A binder for this site on 3-hydroxybutyryl-CoA dehydratase from Rhodoblastus faced a problem of mixed chemistry. The surface is built mostly of β-strands, on which acidic and basic side chains lie beside aliphatic and aromatic ones, so any partner must accommodate charge and grease at close quarters. The binder here was a nanobody. All structures and outcomes below are predictions from a structural model, plausible but untested by experiment.

Target sequence: MTAKWKTYYFEDLSLGMRETIAKTVTHDDIVSFAHLSGDHNPLHLDDDFAAQTQFGKRIAHGLFTASLISAVIGTHMPGPGAIYLQQSLTFKGPVHIGDEVIVSVEVAELIERGARCKLYCLATVAGKPVLEGDALVKVPARKTAAPKETAQA

Starting nanobody: QVQLQESGGGLVQPGGSLRLSCSASGSILSSYRVGWYRQALGKQRELVANIYPSGTASYIDSVKGRFTISRDNAKNMVYLQMNSLKPEDTAVYFCNAENLTLAHPGDTPDYWGQGTQVTVSS

A model of the two together, with the target as the first chain:
């Protein structure tokens, strides 16, 4: 094992913190997502069908691309212990098999009540947005039992 | 290559208002996260507000309720409306823009303006 996961606690987060992942989309990814979700729309799975559409080639499910946001949030920042509460999504462009999707989340707001964090989410292919949204997550907070030292400055 | 120009700074009395503007040449800001930062004499530069391409805005606690960041993509402009100004708001204000569509693991280029002075007389 080369690395363990990293957990950001609420107190570890600051505005503008960002994490990014890259994922090259494969045929097997799309087939697996179709099976998992039940979305067997031939737009995603059949070259002949897709060739007759405005896209010309098969495209990934929009929600497959969106699932990569969950990967960043769940494994990078805040990482394990974060609880997904809300997600907005705007689909801005197609993702094709073979594309490298770059997905980032950035801390846009910290809400002390309930230790919540709002994250700006972006996915791009070749520098062009394909997906944008905001996530609201509950972040684990540190337990502190240590008494504060009196400010005797 | 992006060049940012701030305007709208000046001298104002406590309780007064100013509106800062950030314009860009060389690129369209609509895909950028745009932030306002400030640096008081002898202090570190600090974030004041951000606005994201989605329209989501964020603020540091000391300016919440007094400052409003907004963008007009048709004019390629970002604004910072500063109300109820206090002497503690005296600083040079800088516009910062980062093109999030060029983000790669570990690095993202950003751009800074030259700054505009805001002075709130006591």

Residues are numbered sequentially along each chain, not by an antibody scheme. At the outset, the nanobody's CDR1 reached target Glu106, CDR2 lay across target Ala108 and Tyr120, and CDR3 spanned target Arg18 and Thr124. Every change was made in the nanobody, and each mutant was compared with the working design, the best found up to that point.

In S54G+E98D+T101P, the changes fell on Ser54 of CDR2, which met target Tyr120 and Glu132, and on two CDR3 residues: Glu98, salt-bridged to target Arg18, and Thr101, which contacted target Thr124, Gly127 and Pro129. The calculation strongly disfavored this mutant. No reliable binding mode emerged. The shorter aspartate may have reached Arg18 poorly, but altered loop flexibility could also be responsible.

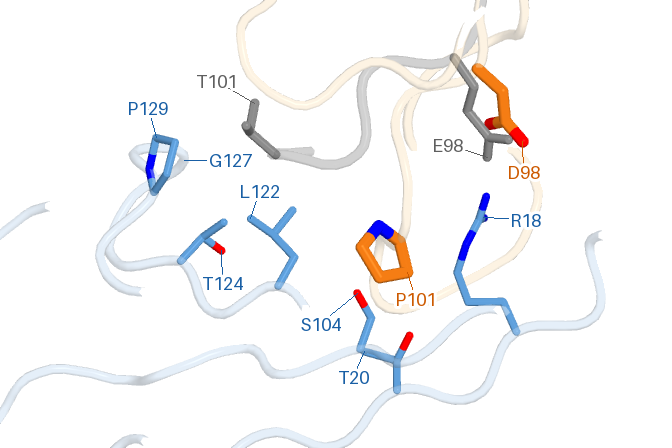
T101P and E98D near target Arg18 and Thr124, with old side chains gray, new ones orange and target residues blue. Only one of the repeated predictions is pictured each time, with dashes for its possible hydrogen bonds; the text goes by what most predictions agree on, which may be fewer bonds.

P53F+S54H+T56W put aromatic rings into CDR2, where Pro53 and Ser54 had rested on target Tyr120 and Thr56 had hydrogen-bonded to target Asp134. Binding was predicted to weaken greatly. Phe53 reached target Leu122 and Pro129, His54 bonded to target Lys92, and Trp56 covered Tyr120 but lost the bond to Asp134. The added surface apparently did not repay the original polar fit.

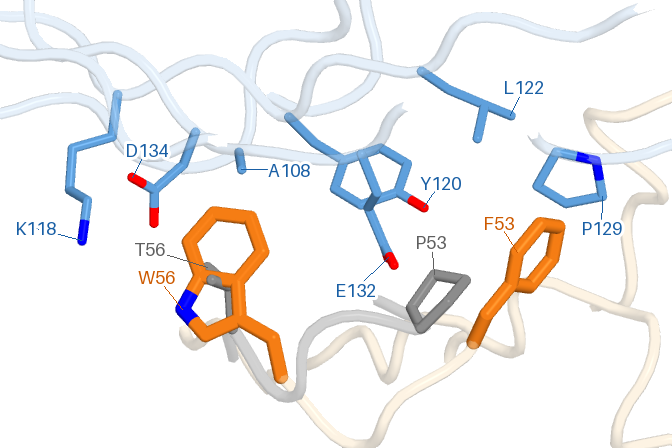
T56W and P53F beside target Tyr120, Leu122 and Asp134.

Y52W+S54A removed the hydroxyls of Ser54 and of Tyr52, a CDR2 residue that lay on target Glu106, Ala108 and Tyr120 and hydrogen-bonded to Glu106 and the Val107 backbone. A large destabilization of the complex was predicted. The mutant found no dependable placement, perhaps because the broader indole could not reproduce tyrosine's geometry, though the alanine may have contributed.

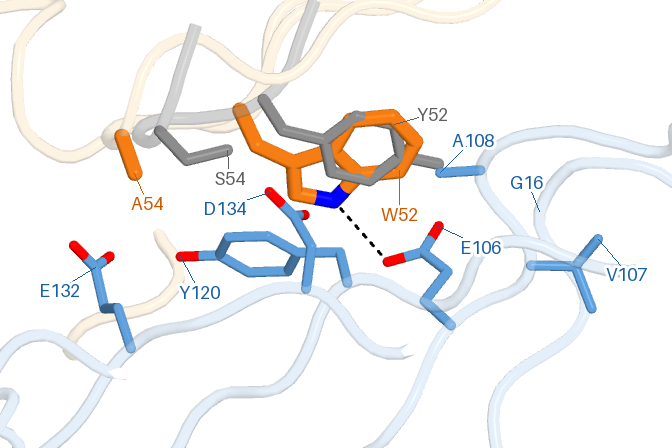
Y52W and S54A with target Glu106, Ala108 and Tyr120.

A103P+H104L altered CDR3 residues that only grazed target Ile102 and, for His104, Thr20. The modelled interaction was essentially unchanged, and the starting design was kept. Pro103 still brushed Ile102 and Leu104 made no lasting contact, suggesting that these positions contributed little.

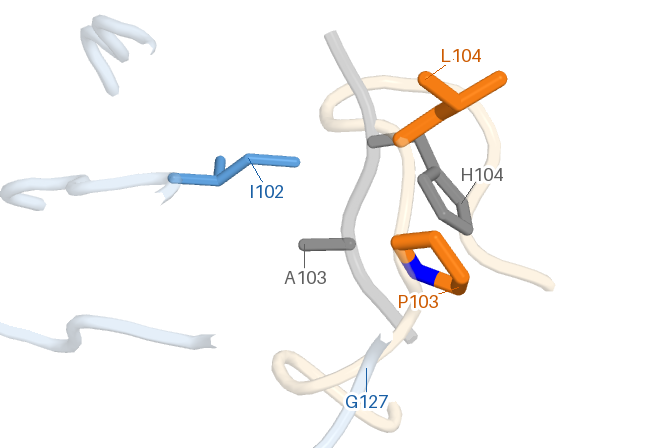
A103P and H104L near target Ile102 and Gly127.

R33K+P53G changed Arg33 of CDR1, which paired with target Glu106 while close to the like charge of target Arg18, and Pro53, which rested on target Tyr120. This mutant was predicted to bind more tightly and became the working design. Lys33 kept the salt bridge and lay snugly against Glu106, although Arg18 remained near. Gly53 made little contact, but binder Ser54 now bonded to target Asp134 and Ser30 to target Lys92. A slimmer cation or a freer CDR2 backbone may have let the loops settle.

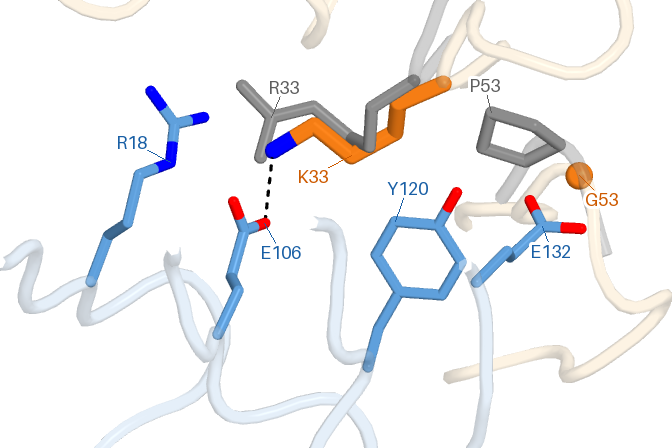
R33K and P53G with target Arg18, Glu106 and Tyr120.

K33Q+S58F+T101E+A103I neutralized the lysine facing target Glu106 and replaced Ser58 of CDR2, which bonded to the target Ala108 backbone. It also changed Thr101, on target Thr124 and Gly127, and the peripheral Ala103. The modelled interaction became far weaker. No credible complex formed; losing both the salt bridge and the backbone bond was a plausible cause.

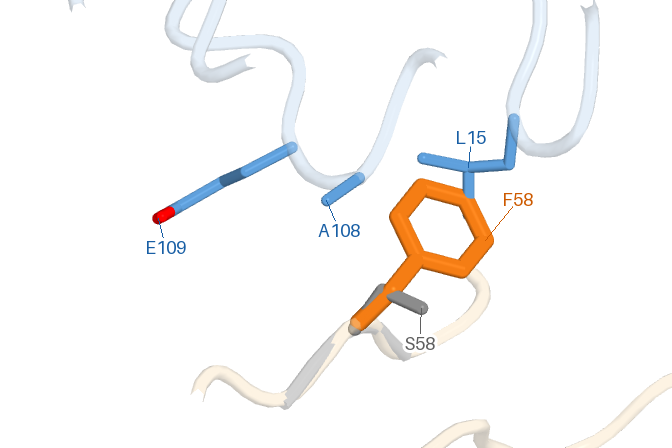
S58F beside target Leu15, Ala108 and Glu109.

Y52M+A103I exchanged the ring lying on target Glu106 and Tyr120 for a flexible chain and enlarged the alanine near target Ile102. It was heavily disfavored by the calculation. The nanobody had no well-defined position. Methionine offers neither a flat face nor a hydroxyl for Glu106, which made it the likelier cause.

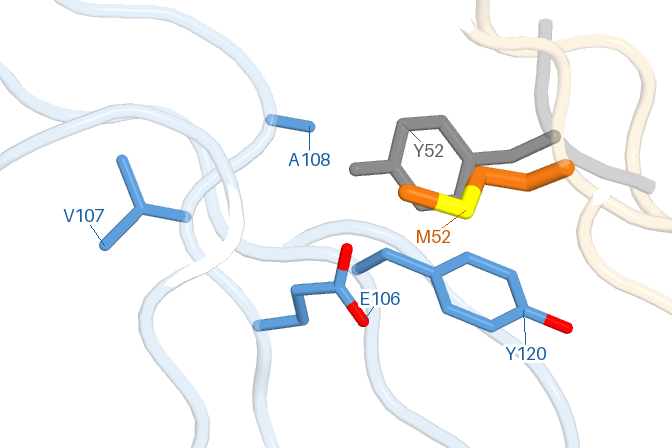
Y52M with target Glu106, Ala108 and Tyr120.

T56R+Y59F+E98D+L100G changed Thr56 (against target Lys118 and Asp134), Tyr59 (skimming target Leu15), Glu98 (paired with target Arg18) and Leu100 (on target Tyr120). The combination was predicted to weaken binding. The nanobody shifted, and Gly100 left Tyr120. Arg56 formed salt bridges to target Glu109 and Asp134 but approached Lys118, while Asp98 kept Arg18 but neared target Glu106. On this mixed surface, attraction seemed to come with repulsion attached.

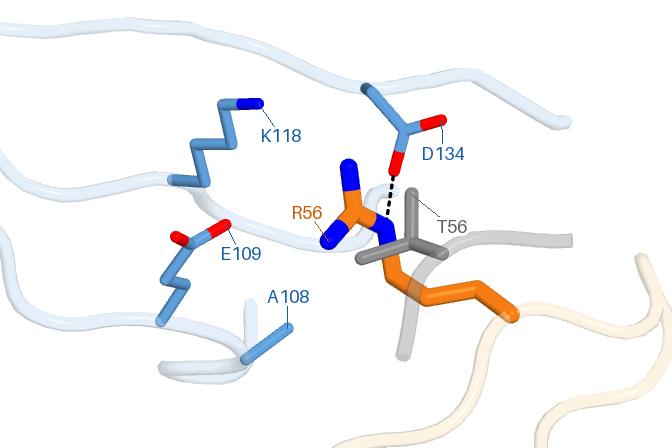
T56R among target Glu109, Lys118 and Asp134.

In Y52W+L100V, both original residues lay against target Tyr120, with Tyr52 also bonded to target Glu106. Weaker binding was predicted. Trp52 preserved those contacts and Val100 moved to target Leu122, but binder Ser54 lost Tyr120 and Asp134, and Ser30 lost target Lys92. The larger ring may have displaced its neighbors.

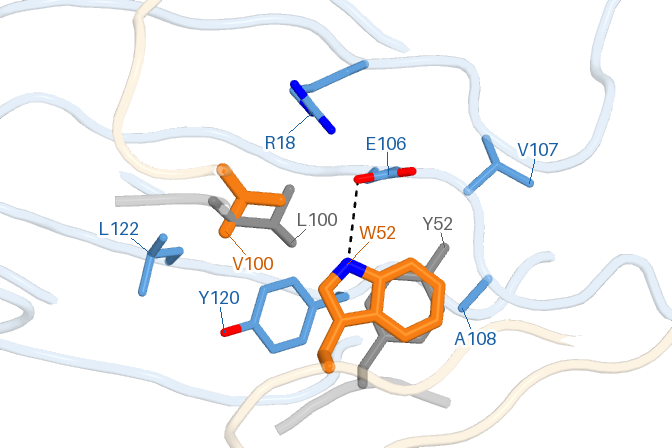
Y52W and L100V with target Glu106, Tyr120 and Leu122.

S58D+Y59M+T101N replaced the serine bonded to the target Ala108 backbone, the tyrosine near target Leu15 and the threonine on target Thr124 and Gly127. The complex was predicted to be greatly destabilized. Asn101 retained its partners and Met59 touched nothing consistently, while Asp58 lost Ala108. Aspartate normally cannot donate a hydrogen bond, and its charge probably sat poorly against Leu15.

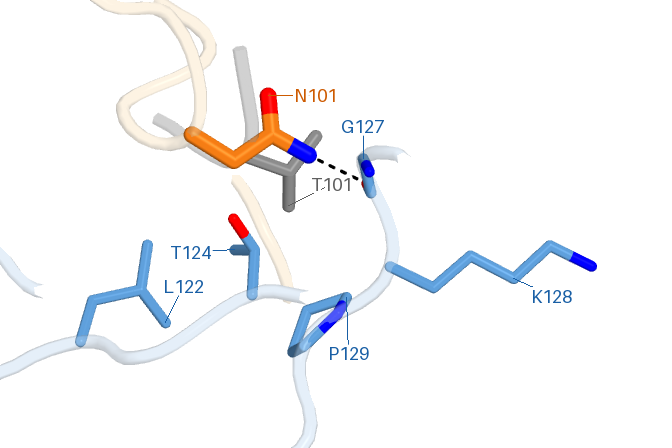
T101N near target Thr124, Gly127 and Pro129.

K33R+Y52R+G53S+A103W placed arginines at two positions contacting target Glu106 and enlarged Gly53 and Ala103, which hardly met the target. The calculation disfavored it by a wide margin. No trustworthy arrangement was found. Arg33 had been accommodated in the starting design, so suspicion fell more on losing the Tyr52 ring and adding positive charge to a surface bearing target Arg18 and Lys118.

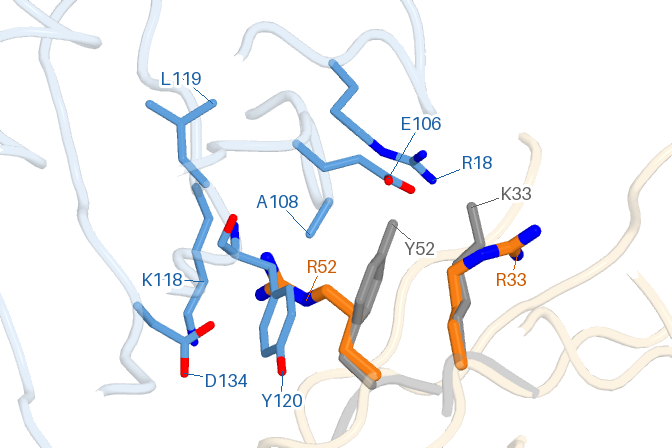
Y52R and K33R with target Arg18, Glu106 and Lys118.

S30W+Y52Q+T101N changed Ser30 of CDR1, bonded to target Lys92, along with Tyr52 on target Glu106 and Tyr120 and Thr101 on target Thr124. This mutant was predicted to bind much more weakly. It adopted no convincing orientation. Glutamine can donate a hydrogen bond but has no ring to lay on Tyr120, a possible explanation that the other changes left unproven.

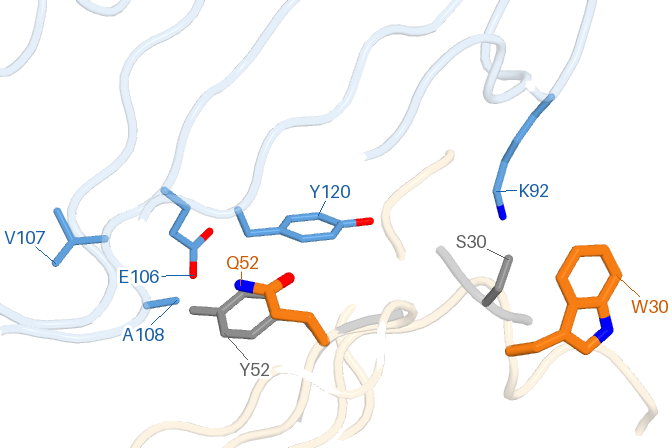
Y52Q and S30W with target Lys92, Glu106 and Tyr120.

K33L+T56Y+S58A+L100Y replaced the polar partners of target Glu106, Asp134 and the Ala108 backbone, plus the leucine on target Tyr120. The modelled interaction weakened sharply. The chains showed no consistent fit, probably because nonpolar surface and bulk could not substitute for directional bonds.

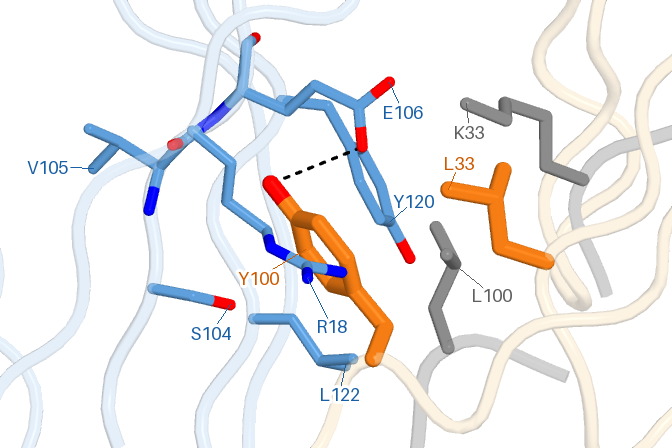
L100Y and K33L near target Arg18, Glu106 and Tyr120.

S54G+L100V+T101P changed Ser54, then contacting target Tyr120, Glu132 and Asp134, with Leu100 on target Tyr120 and Thr101 on target Thr124 and Gly127. It was predicted to strengthen binding and became the working design. The Gly54 backbone bonded to Glu132, Val100 covered target Leu122, Thr124 and Gly127, and Pro101 turned toward target Arg18 and Ser104. Binder Tyr32 moved onto Tyr120 and bonded to target Glu106, plausibly outweighing the loss of Ser30's bond to Lys92. Each change had appeared in a disfavored mutant, so context evidently mattered.

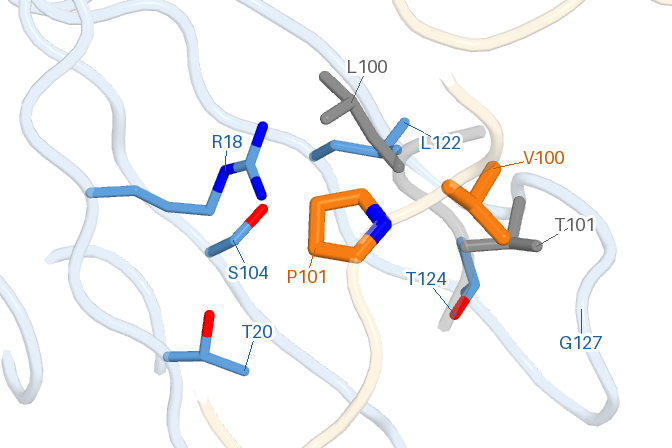
T101P and L100V with target Arg18, Ser104, Leu122 and Thr124.

A57L+L102P+H104S+D107P involved residues with no persistent target contact, apart from Leu102, which grazed target Thr20 and Ile102. The calculation favored this mutant, and it became the working design. Pro102 settled on target Arg18 and Ser104, and binder Pro101 now met target Leu122 and Thr124. Leu57 only brushed target Ala108, while Ser104 and Pro107 of the binder remained clear. The prolines may have stiffened CDR3 in a complementary shape, although no change was tested alone.

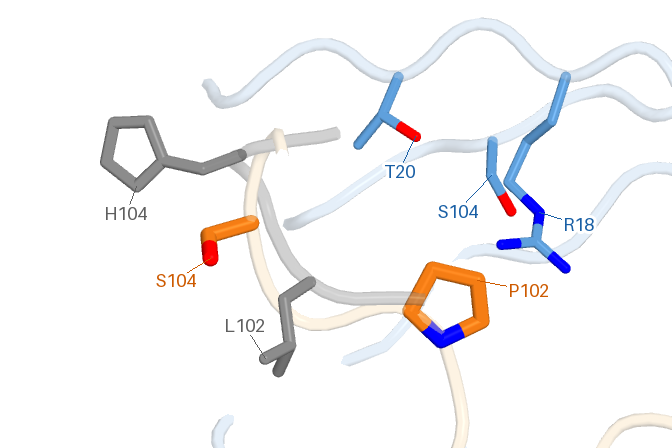
L102P and H104S near target Arg18, Thr20 and Ser104.

S58A+A103S+G106S removed the hydroxyl bonded to the target Ala108 backbone and added serines at two CDR3 positions with little or no contact. The mutant was predicted to destabilize the complex. Ala58 still touched Ala108 but could no longer make that bond, and binder Thr108 lost its hydrogen bond to target Arg18. The missing hydroxyl was a likely cause, though Ser106 may also have disturbed the loop.

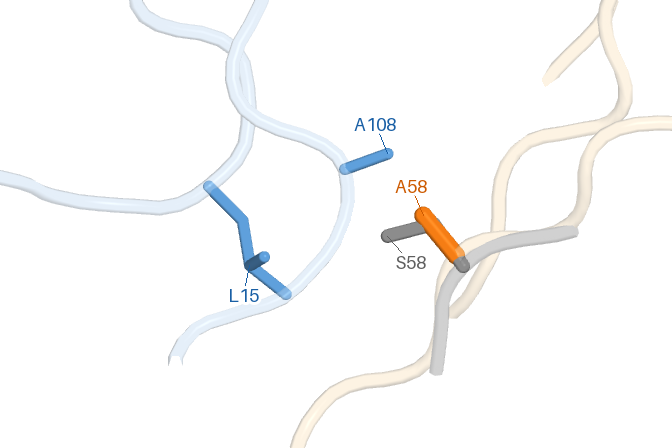
S58A beside target Leu15 and Ala108.

S31V+A103S changed Ser31, which had no regular partner, and Ala103, at the edge of target Ile102. Predicted binding stayed about the same, and the working design was retained. Val31 remained free, Ser103 lay against Ile102, and binder Val100 took over target Leu122 and Thr124 from Pro101. This suggested that A103S had not driven the preceding loss.

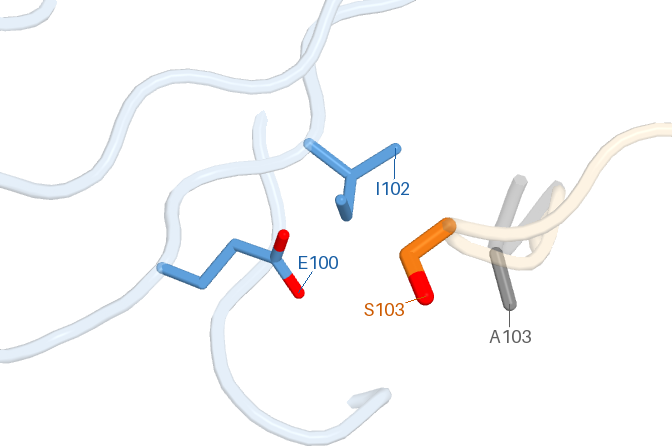
A103S near target Glu100 and Ile102.

The best design therefore carried R33K+P53G+S54G+A57L+L100V+T101P+L102P+H104S+D107P. It was predicted to bind far more tightly than the starting nanobody, through a confidently modelled interface.

Final sequence: QVQLQESGGGLVQPGGSLRLSCSASGSILSSYKVGWYRQALGKQRELVANIYGGGTLSYIDSVKGRFTISRDNAKNMVYLQMNSLKPEDTAVYFCNAENVPPASPGPTPDYWGQGTQVTVSS

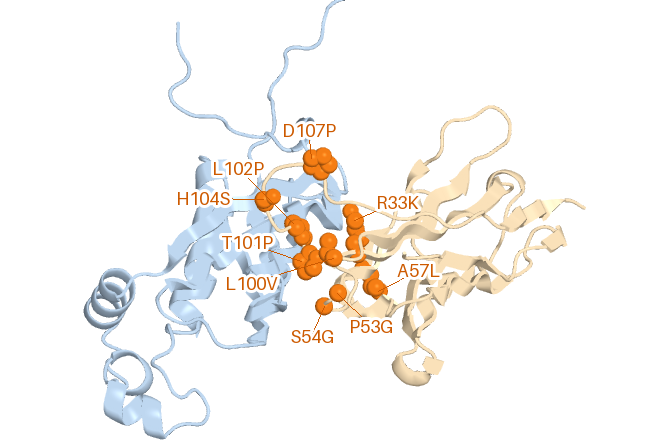
The final complex, with the target pale blue, the binder pale orange and side chains differing from the start as orange spheres.

The predictions favored an interface centered on target Glu106 and Tyr120, with binder Tyr32 and Tyr52 each supplying a ring for packing and a hydroxyl for Glu106, and Lys33 supplying the countercharge. In CDR2 they favored small residues: glycines at 53 and 54, the latter bonding through its backbone to target Tyr120 and Glu132, with Thr56 bonded to target Asp134 and Ser58 to the target Ala108 backbone. In CDR3, Glu98 and Thr108 engaged target Arg18, while compact, rigid Pro101 and Pro102 covered target Leu122, Thr124, Arg18 and Ser104. From the framework, Leu47 met target Leu15 and Lys64 paired with target Glu109.

The calculation disfavored every mutant that replaced Tyr52, Ser58 or Glu98, removed the positive charge at 33, or added bulky aromatics to CDR2, although these changes always came with others. Binder positions 31, 103 and 104 appeared more tolerant. Overall, the predictions favored keeping the polar anchors, avoiding new charges beside like ones, and refining the fit with small or rigid loop residues.